The target is a TlpA disulfide reductase family protein from Achromobacter.

Target sequence: NPPPPPLVLPDLSGREQKLAAWRGNVVIVSFWATWCDPCRDEIPLMSAMAKRHREEGLRLVAVNVGEALGKITTFLAKWPVAGTVLHDRNSTVSKKWDAVGLPANYLVDRGGSIRHWHLGALDWKAANVTSVVTRMLRA

Starting nanobody, numbered sequentially rather than by an antibody scheme: EVQLVESGGGLVQAGGSLRLSCVASGITVDLNVMAWYRQPPGNERDWVATIFDDKTNYADSVKGRFTVSRDNAKNTLYLQMNSLEPEDTATYYCWDQVNKIWGQGTLVTVSS

Predicted structure:
Amino acid sequence: NPPPPPLVLPDLSGREQKLAAWRGNVVIVSFWATWCDPCRDEIPLMSAMAKRHREEGLRLVAVNVGEALGKITTFLAKWPVAGTVLHDRNSTVSKKWDAVGLPANYLVDRGGSIRHWHLGALDWKAANVTSVVTRMLRA
Amino acid sequence: EVQLVESGGGLVQAGGSLRLSCVASGITVDLNVMAWYRQPPGNERDWVATIFDDKTNYADSVKGRFTVSRDNAKNTLYLQMNSLEPEDTATYYCWDQVNKIWGQGTLVTVSS
Repeated sequence: NPPPPPLVLPDLSGREQKLAAWRGNVVIVSFWATWCDPCRDEIPLMSAMAKRHREEGLRLVAVNVGEALGKITTFLAKWPVAGTVLHDRNSTVSKKWDAVGLPANYLVDRGGSIRHWHLGALDWKAANVTSVVTRMLRA
Repeated sequence: EVQLVESGGGLVQAGGSLRLSCVASGITVDLNVMAWYRQPPGNERDWVATIFDDKTNYADSVKGRFTVSRDNAKNTLYLQMNSLEPEDTATYYCWDQVNKIWGQGTLVTVSS
């Protein structure tokens, strides 16, 4: 399980955030865009899961790919995220993570290693997905 | 079975206030992304407000006049509507964004 490519991006306030700062937590890293209908459908599911397992150390890091800040903030007013939203304005990080289509989701363990990833929509309520997350939280 | 039941609608004069309630069963409102929408007569449903965790957001047309809140003990979502205008006339719906479940709606009529 190789380390992920670097993830260092500004949040929506312009403050730099690093994936390494989430060590000790299981992190869902989700690449998304406002034009991505499946992304819109899964954001509330991921957010509900992250809130449900917050005390157990589950965190959501949602990386917006290539969009203007105003478009992102307008979208998030209606479709909030239970976590940190990062801004990949020029799509550099998404390319290094091989997020070649959206949505792209990665489960990063407490030590910072990617354990699972999926391109395309996931049913975050499905038992096969929830069981993977809960196993990682117990590890 | 998830159910959302709205109440509190009625006829009110411009400048008045109403509080809408949405009682949920089959889900926990605190763990969900909940929203209010409204459908003016002859029009599509428009987003009004979203509440999730401790964050609330509002459509520009209602900012400063409407407040969304919840009571976790009663598993109930509220919409406090102040300074009502005739343009606020609509059927108001509670929306569970996670499960994609609508309530039955409650009619608000604002007269001039």

All structures and outcomes here come from computational prediction, and none has been confirmed by experiment.

## Variant 1: N57V

Would the N57V variant be a stronger or a weaker candidate for binding the target?

Prediction: Far weaker, it seems, than the starting design, which is the baseline. Binder Asn57 in CDR2 rests against target Ala77, but with valine no reliable complex emerges. A branched, nonpolar side chain may suit this spot poorly.

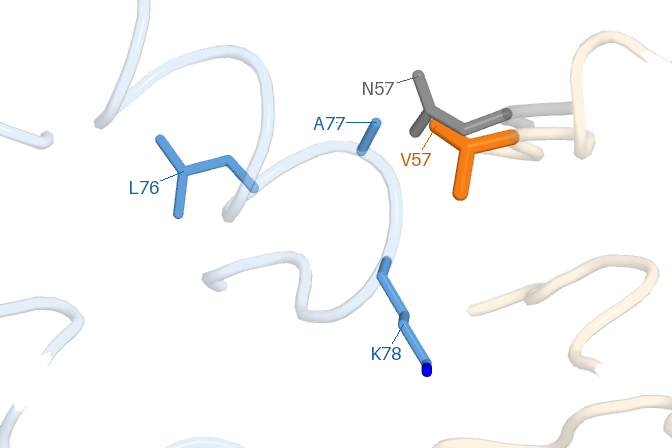
N57V is shown near target Leu76, Ala77 and Lys78, with the old side chain gray, the new one orange and target residues blue. The close-ups each come from a single predicted structure, whose polar contacts are dashed; only those that persist from model to model count as bonds in the text.

## Variant 2: K100R

Evaluate K100R: better binder, worse binder, or equivalent?

Prediction: Equivalent, so the baseline keeps lysine. Either residue at this CDR3 position forms a salt bridge with target Asp41, suggesting that the two positive groups are interchangeable here.

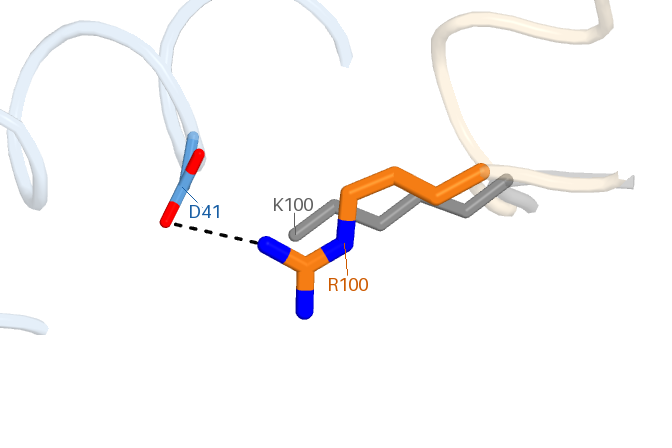
K100R is shown beside target Asp41.

## Variant 3: N57M

Does N57M leave binding unchanged?

Prediction: No, modelled binding drops sharply. Where binder Asn57 touches target Ala77, methionine leaves the nanobody without a dependable placement. As with valine, losing the polar group may be the cost.

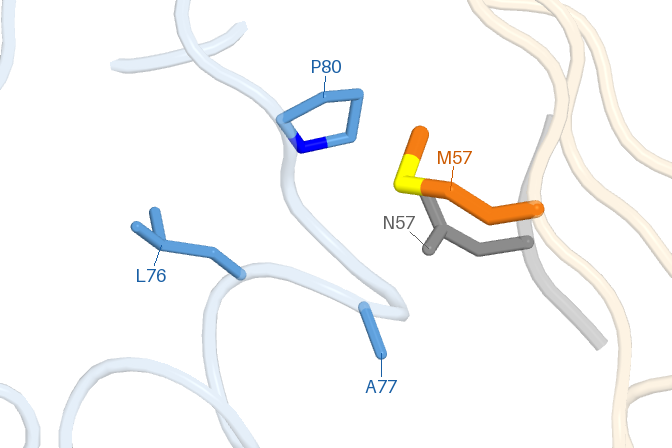
N57M is shown with target Leu76, Ala77 and Pro80.

## Variant 4: N57W

Would N57W make a stronger or a weaker candidate?

Prediction: Weaker, it seems. Tryptophan keeps the contact with target Ala77 and also reaches Pro80, but binder Thr50 loses its hydrogen bond to the backbone of target Lys78. The large ring may gain its contact by disturbing a neighbour.

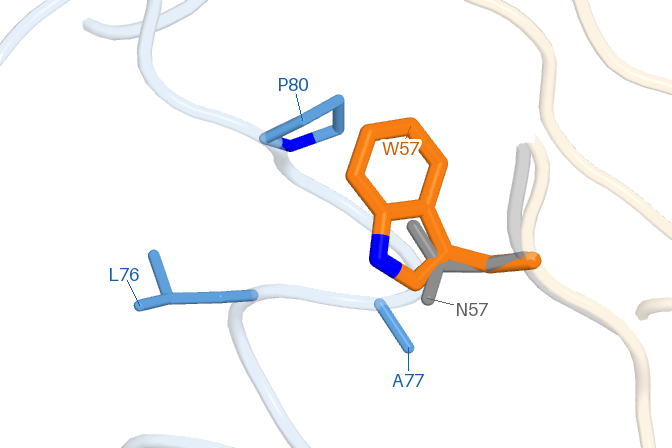
N57W appears alongside target Leu76, Ala77 and Pro80.

## Variant 5: T50P

Evaluate T50P: better binder, worse binder, or equivalent?

Prediction: A worse binder. Thr50 in CDR2 lies against target Pro80 and hydrogen-bonds to the backbone of target Lys78, whereas proline keeps only the packing. Binder Val33 also loses contact with Pro80, and binder Gln97 loses its own bond to Lys78, so the disturbance appears to spread.

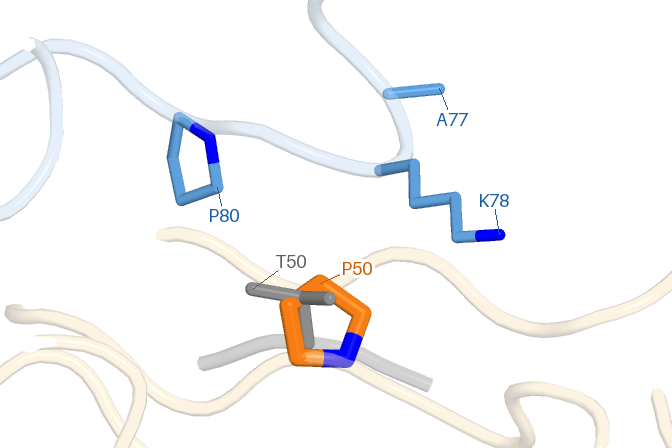
T50P is shown with target Ala77, Lys78 and Pro80.

## Variant 6: L31V

Does L31V leave binding unchanged?

Prediction: No, computed binding goes down. Leu31 in CDR1 leans on target Lys51, while the shorter valine only grazes Ala48, Lys51 and Arg52 on that helix. The looser contact alone may not explain the decline.

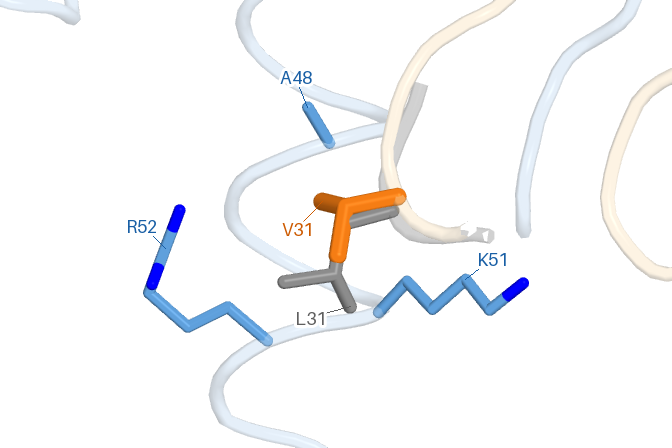
L31V is shown near target Ala48, Lys51 and Arg52.

## Variant 7: F52K

Would the F52K variant be a stronger or a weaker candidate?

Prediction: Much weaker, it seems. Phe52 in CDR2 sits among target Ser47, Lys51, Pro80 and Ala82, and lysine yields no trustworthy binding arrangement. A positive charge is probably unwelcome on this largely nonpolar patch, especially beside Lys51.

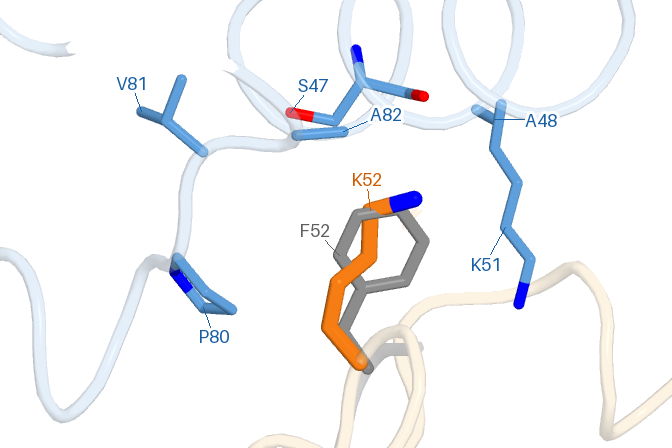
F52K is overlaid on the baseline's pose, with target Ser47, Ala48, Lys51, Pro80, Val81 and Ala82.

## Variant 8: Q97W

Evaluate Q97W: better binder, worse binder, or equivalent?

Prediction: A far worse binder. Gln97 in CDR3 fits against target Pro44 and Trp79 and hydrogen-bonds to the backbone of Lys78. With tryptophan the complex becomes uncertain, perhaps because the ring is too bulky and cannot reproduce that bond.

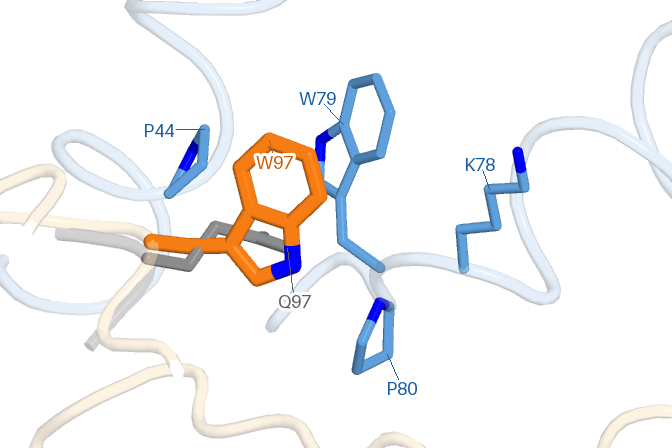
Q97W is shown with target Pro44, Lys78, Trp79 and Pro80.

## Variant 9: L31D

Does L31D leave binding unchanged?

Prediction: Yes, expected binding is about the same, and the baseline keeps Leu31. Aspartate gives up the packing against target Lys51 and only brushes Ala48. Nearby positive charges on the target might compensate, but the contacts do not explain why it fares better than valine.

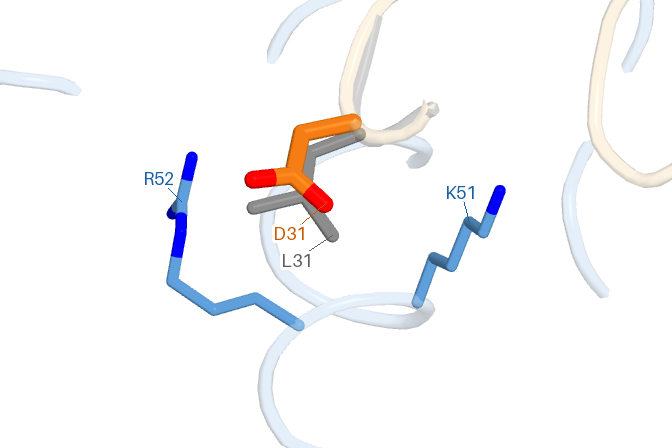
L31D is shown near target Lys51 and Arg52.

## Variant 10: T50D

Would T50D make a stronger or a weaker candidate?

Prediction: Far weaker, it seems, with no convincing docked structure. The hydroxyl of binder Thr50 can donate a hydrogen bond to the backbone of target Lys78. Aspartate, like proline, cannot, and its charge beside target Pro80 probably adds a penalty.

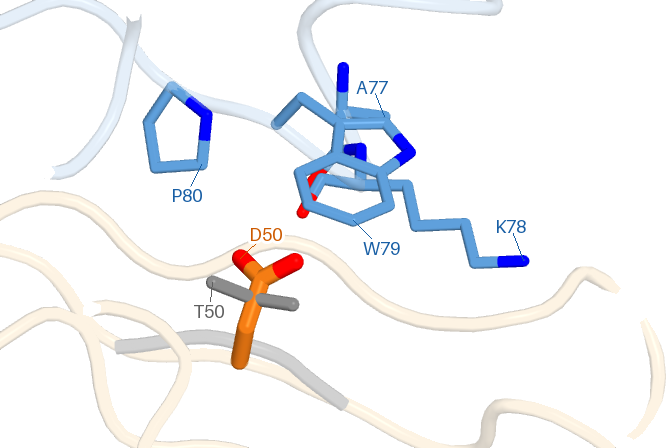
T50D is overlaid on the baseline's pose, with target Ala77, Lys78, Trp79 and Pro80.

## Variant 11: T28D

Evaluate T28D: better binder, worse binder, or equivalent?

Prediction: Equivalent, and the mutation is not kept. Neither threonine nor aspartate at this CDR1 position makes lasting contact with the target, which likely explains the tolerance.

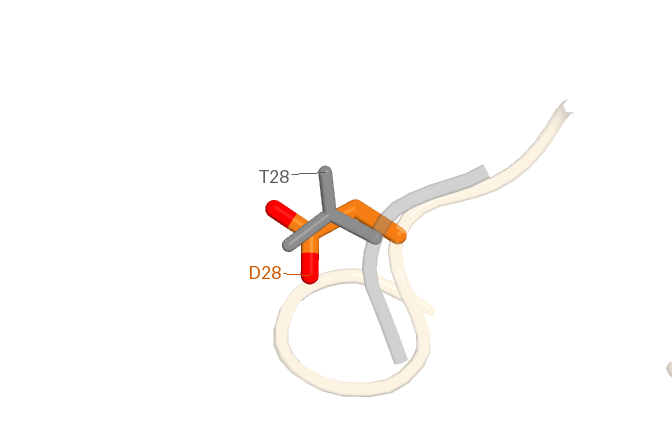
T28D is shown with no target residue close enough to draw.

## Variant 12: N57H

Does N57H leave binding unchanged?

Prediction: Yes, modelled binding is essentially unchanged, so Asn57 stays. Histidine meets target Ala77 just as asparagine does. Set against valine, methionine and tryptophan, this suggests a preference for polar side chains of modest size.

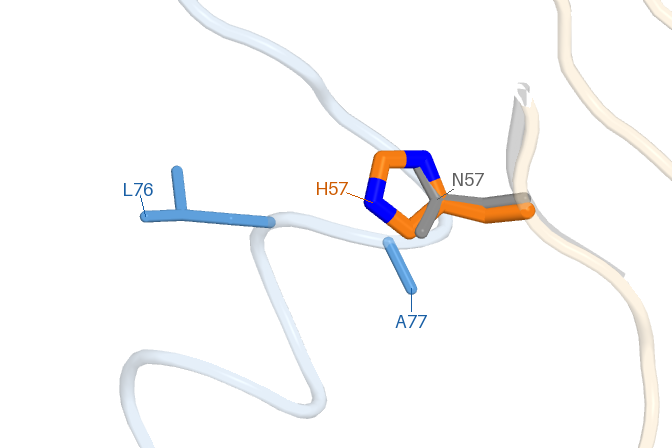
N57H is shown beside target Leu76 and Ala77.

## Variant 13: F52L

Would the F52L variant be a stronger or a weaker candidate?

Prediction: Stronger, it seems, and it becomes the baseline. Leucine keeps the contacts with target Lys51, Pro80 and Ala82 and trades Ser47 for Val81. Binder Lys55 gains a hydrogen bond to the Val81 backbone, so the smaller hydrophobic residue may let CDR2 settle closer to this loop.

Salt bridges are lost between binder Asp30 and target Lys51 and between binder Asp53 and target Arg54. However, binder Arg70 no longer sits near the like-charged Lys51. The effects of these shifts cannot be separated.

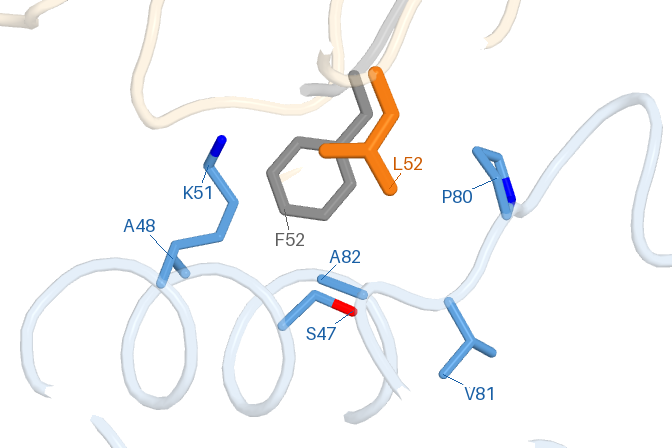
F52L is shown among target Ser47, Ala48, Lys51, Pro80, Val81 and Ala82.

## Variant 14: L52E

Evaluate L52E on the new baseline: better binder, worse binder, or equivalent?

Prediction: A much worse binder. Leu52 nestles against target Lys51, Pro80, Val81 and Ala82, while glutamate gives no credible complex. With both lysine and glutamate faring badly, the patch appears to reject charge of either sign.

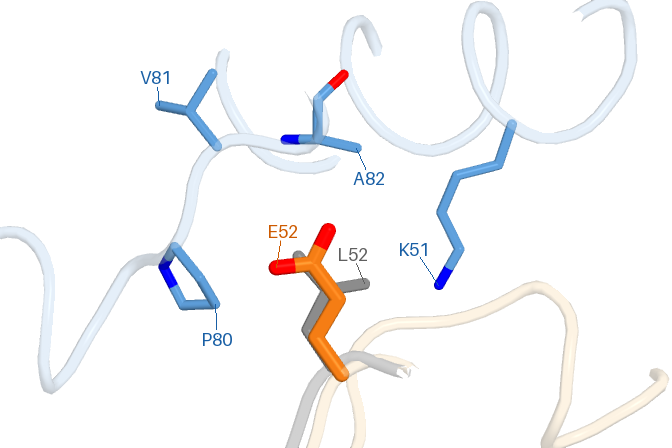
L52E is shown with target Lys51, Pro80, Val81 and Ala82.

## Variant 15: D53W

Does D53W leave binding unchanged?

Prediction: No, computed binding falls steeply. Asp53 in CDR2 both touches target Lys51 and forms a salt bridge with it. Tryptophan preserves only the packing, which suggests that the charge pairing matters.

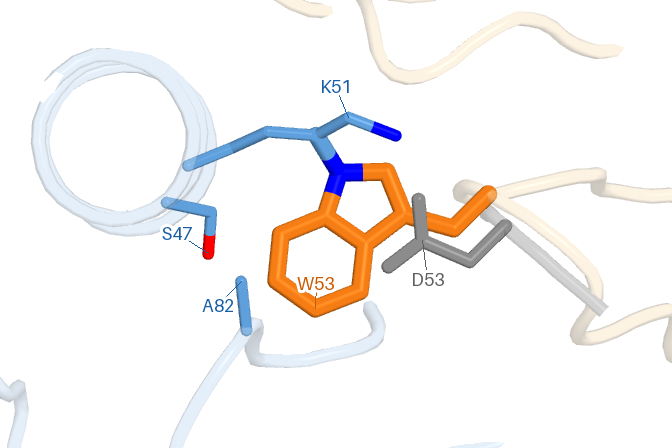
D53W is shown near target Ser47, Lys51 and Ala82.

## Variant 16: N57D

Would N57D make a stronger or a weaker candidate?

Prediction: Neither; it seems equivalent, and the baseline stands. Aspartate resembles asparagine in shape and keeps the contact with target Ala77, again fitting a preference for compact polar residues.

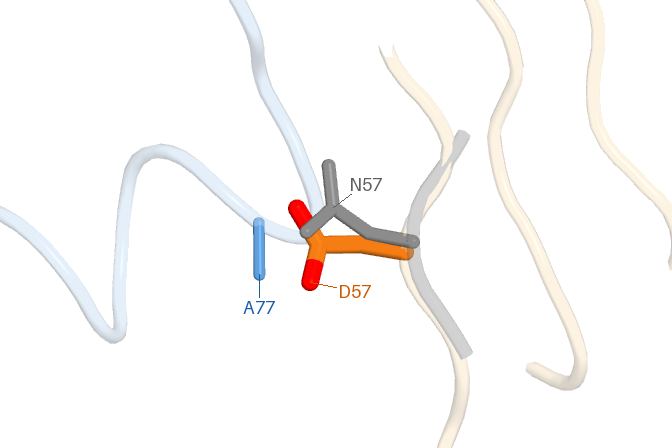
N57D is shown beside target Ala77.

## Variant 17: L31I

Evaluate L31I: better binder, worse binder, or equivalent?

Prediction: A better binder, and the mutation joins F52L in the baseline. Isoleucine retains leucine's contact with target Lys51 and adds Ala48. Its branching may fit the helix better while preserving a reach that valine lacks.

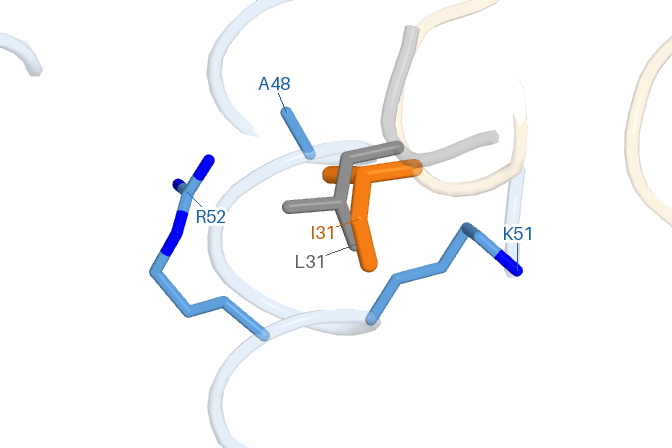
L31I is shown with target Ala48, Lys51 and Arg52.

## The resulting design

The best design overall carries F52L and L31I. It is predicted to bind better than the starting nanobody, with a confidently modelled interface.

Final sequence: EVQLVESGGGLVQAGGSLRLSCVASGITVDINVMAWYRQPPGNERDWVATILDDKTNYADSVKGRFTVSRDNAKNTLYLQMNSLEPEDTATYYCWDQVNKIWGQGTLVTVSS

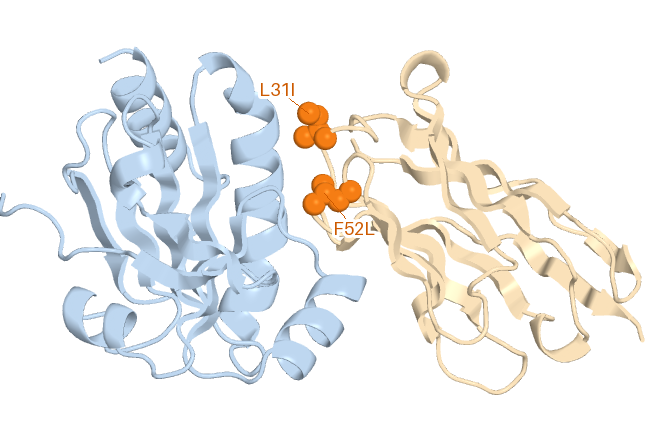
The final complex shows the target in pale blue and the binder in pale orange, with the changed side chains, Ile31 and Leu52, as orange spheres.

## What this target wants

The predictions favor well-fitted aliphatic side chains at two binder positions: leucine at 52 against the target's Pro80 to Ala82 loop, and isoleucine at 31 against helical Ala48 and Lys51. They also favor keeping binder Thr50 and Gln97, which hydrogen-bond to the backbone of target Lys78, and acidic Asp53 opposite target Lys51. Binder position 57 accepts asparagine, histidine or aspartate, while position 100 pairs with target Asp41 through either lysine or arginine.

The binder changes that the predictions disfavor are a charge at 52, proline or aspartate at 50, valine at 31, valine or methionine at 57, and bulky tryptophan at 53, 57 or 97.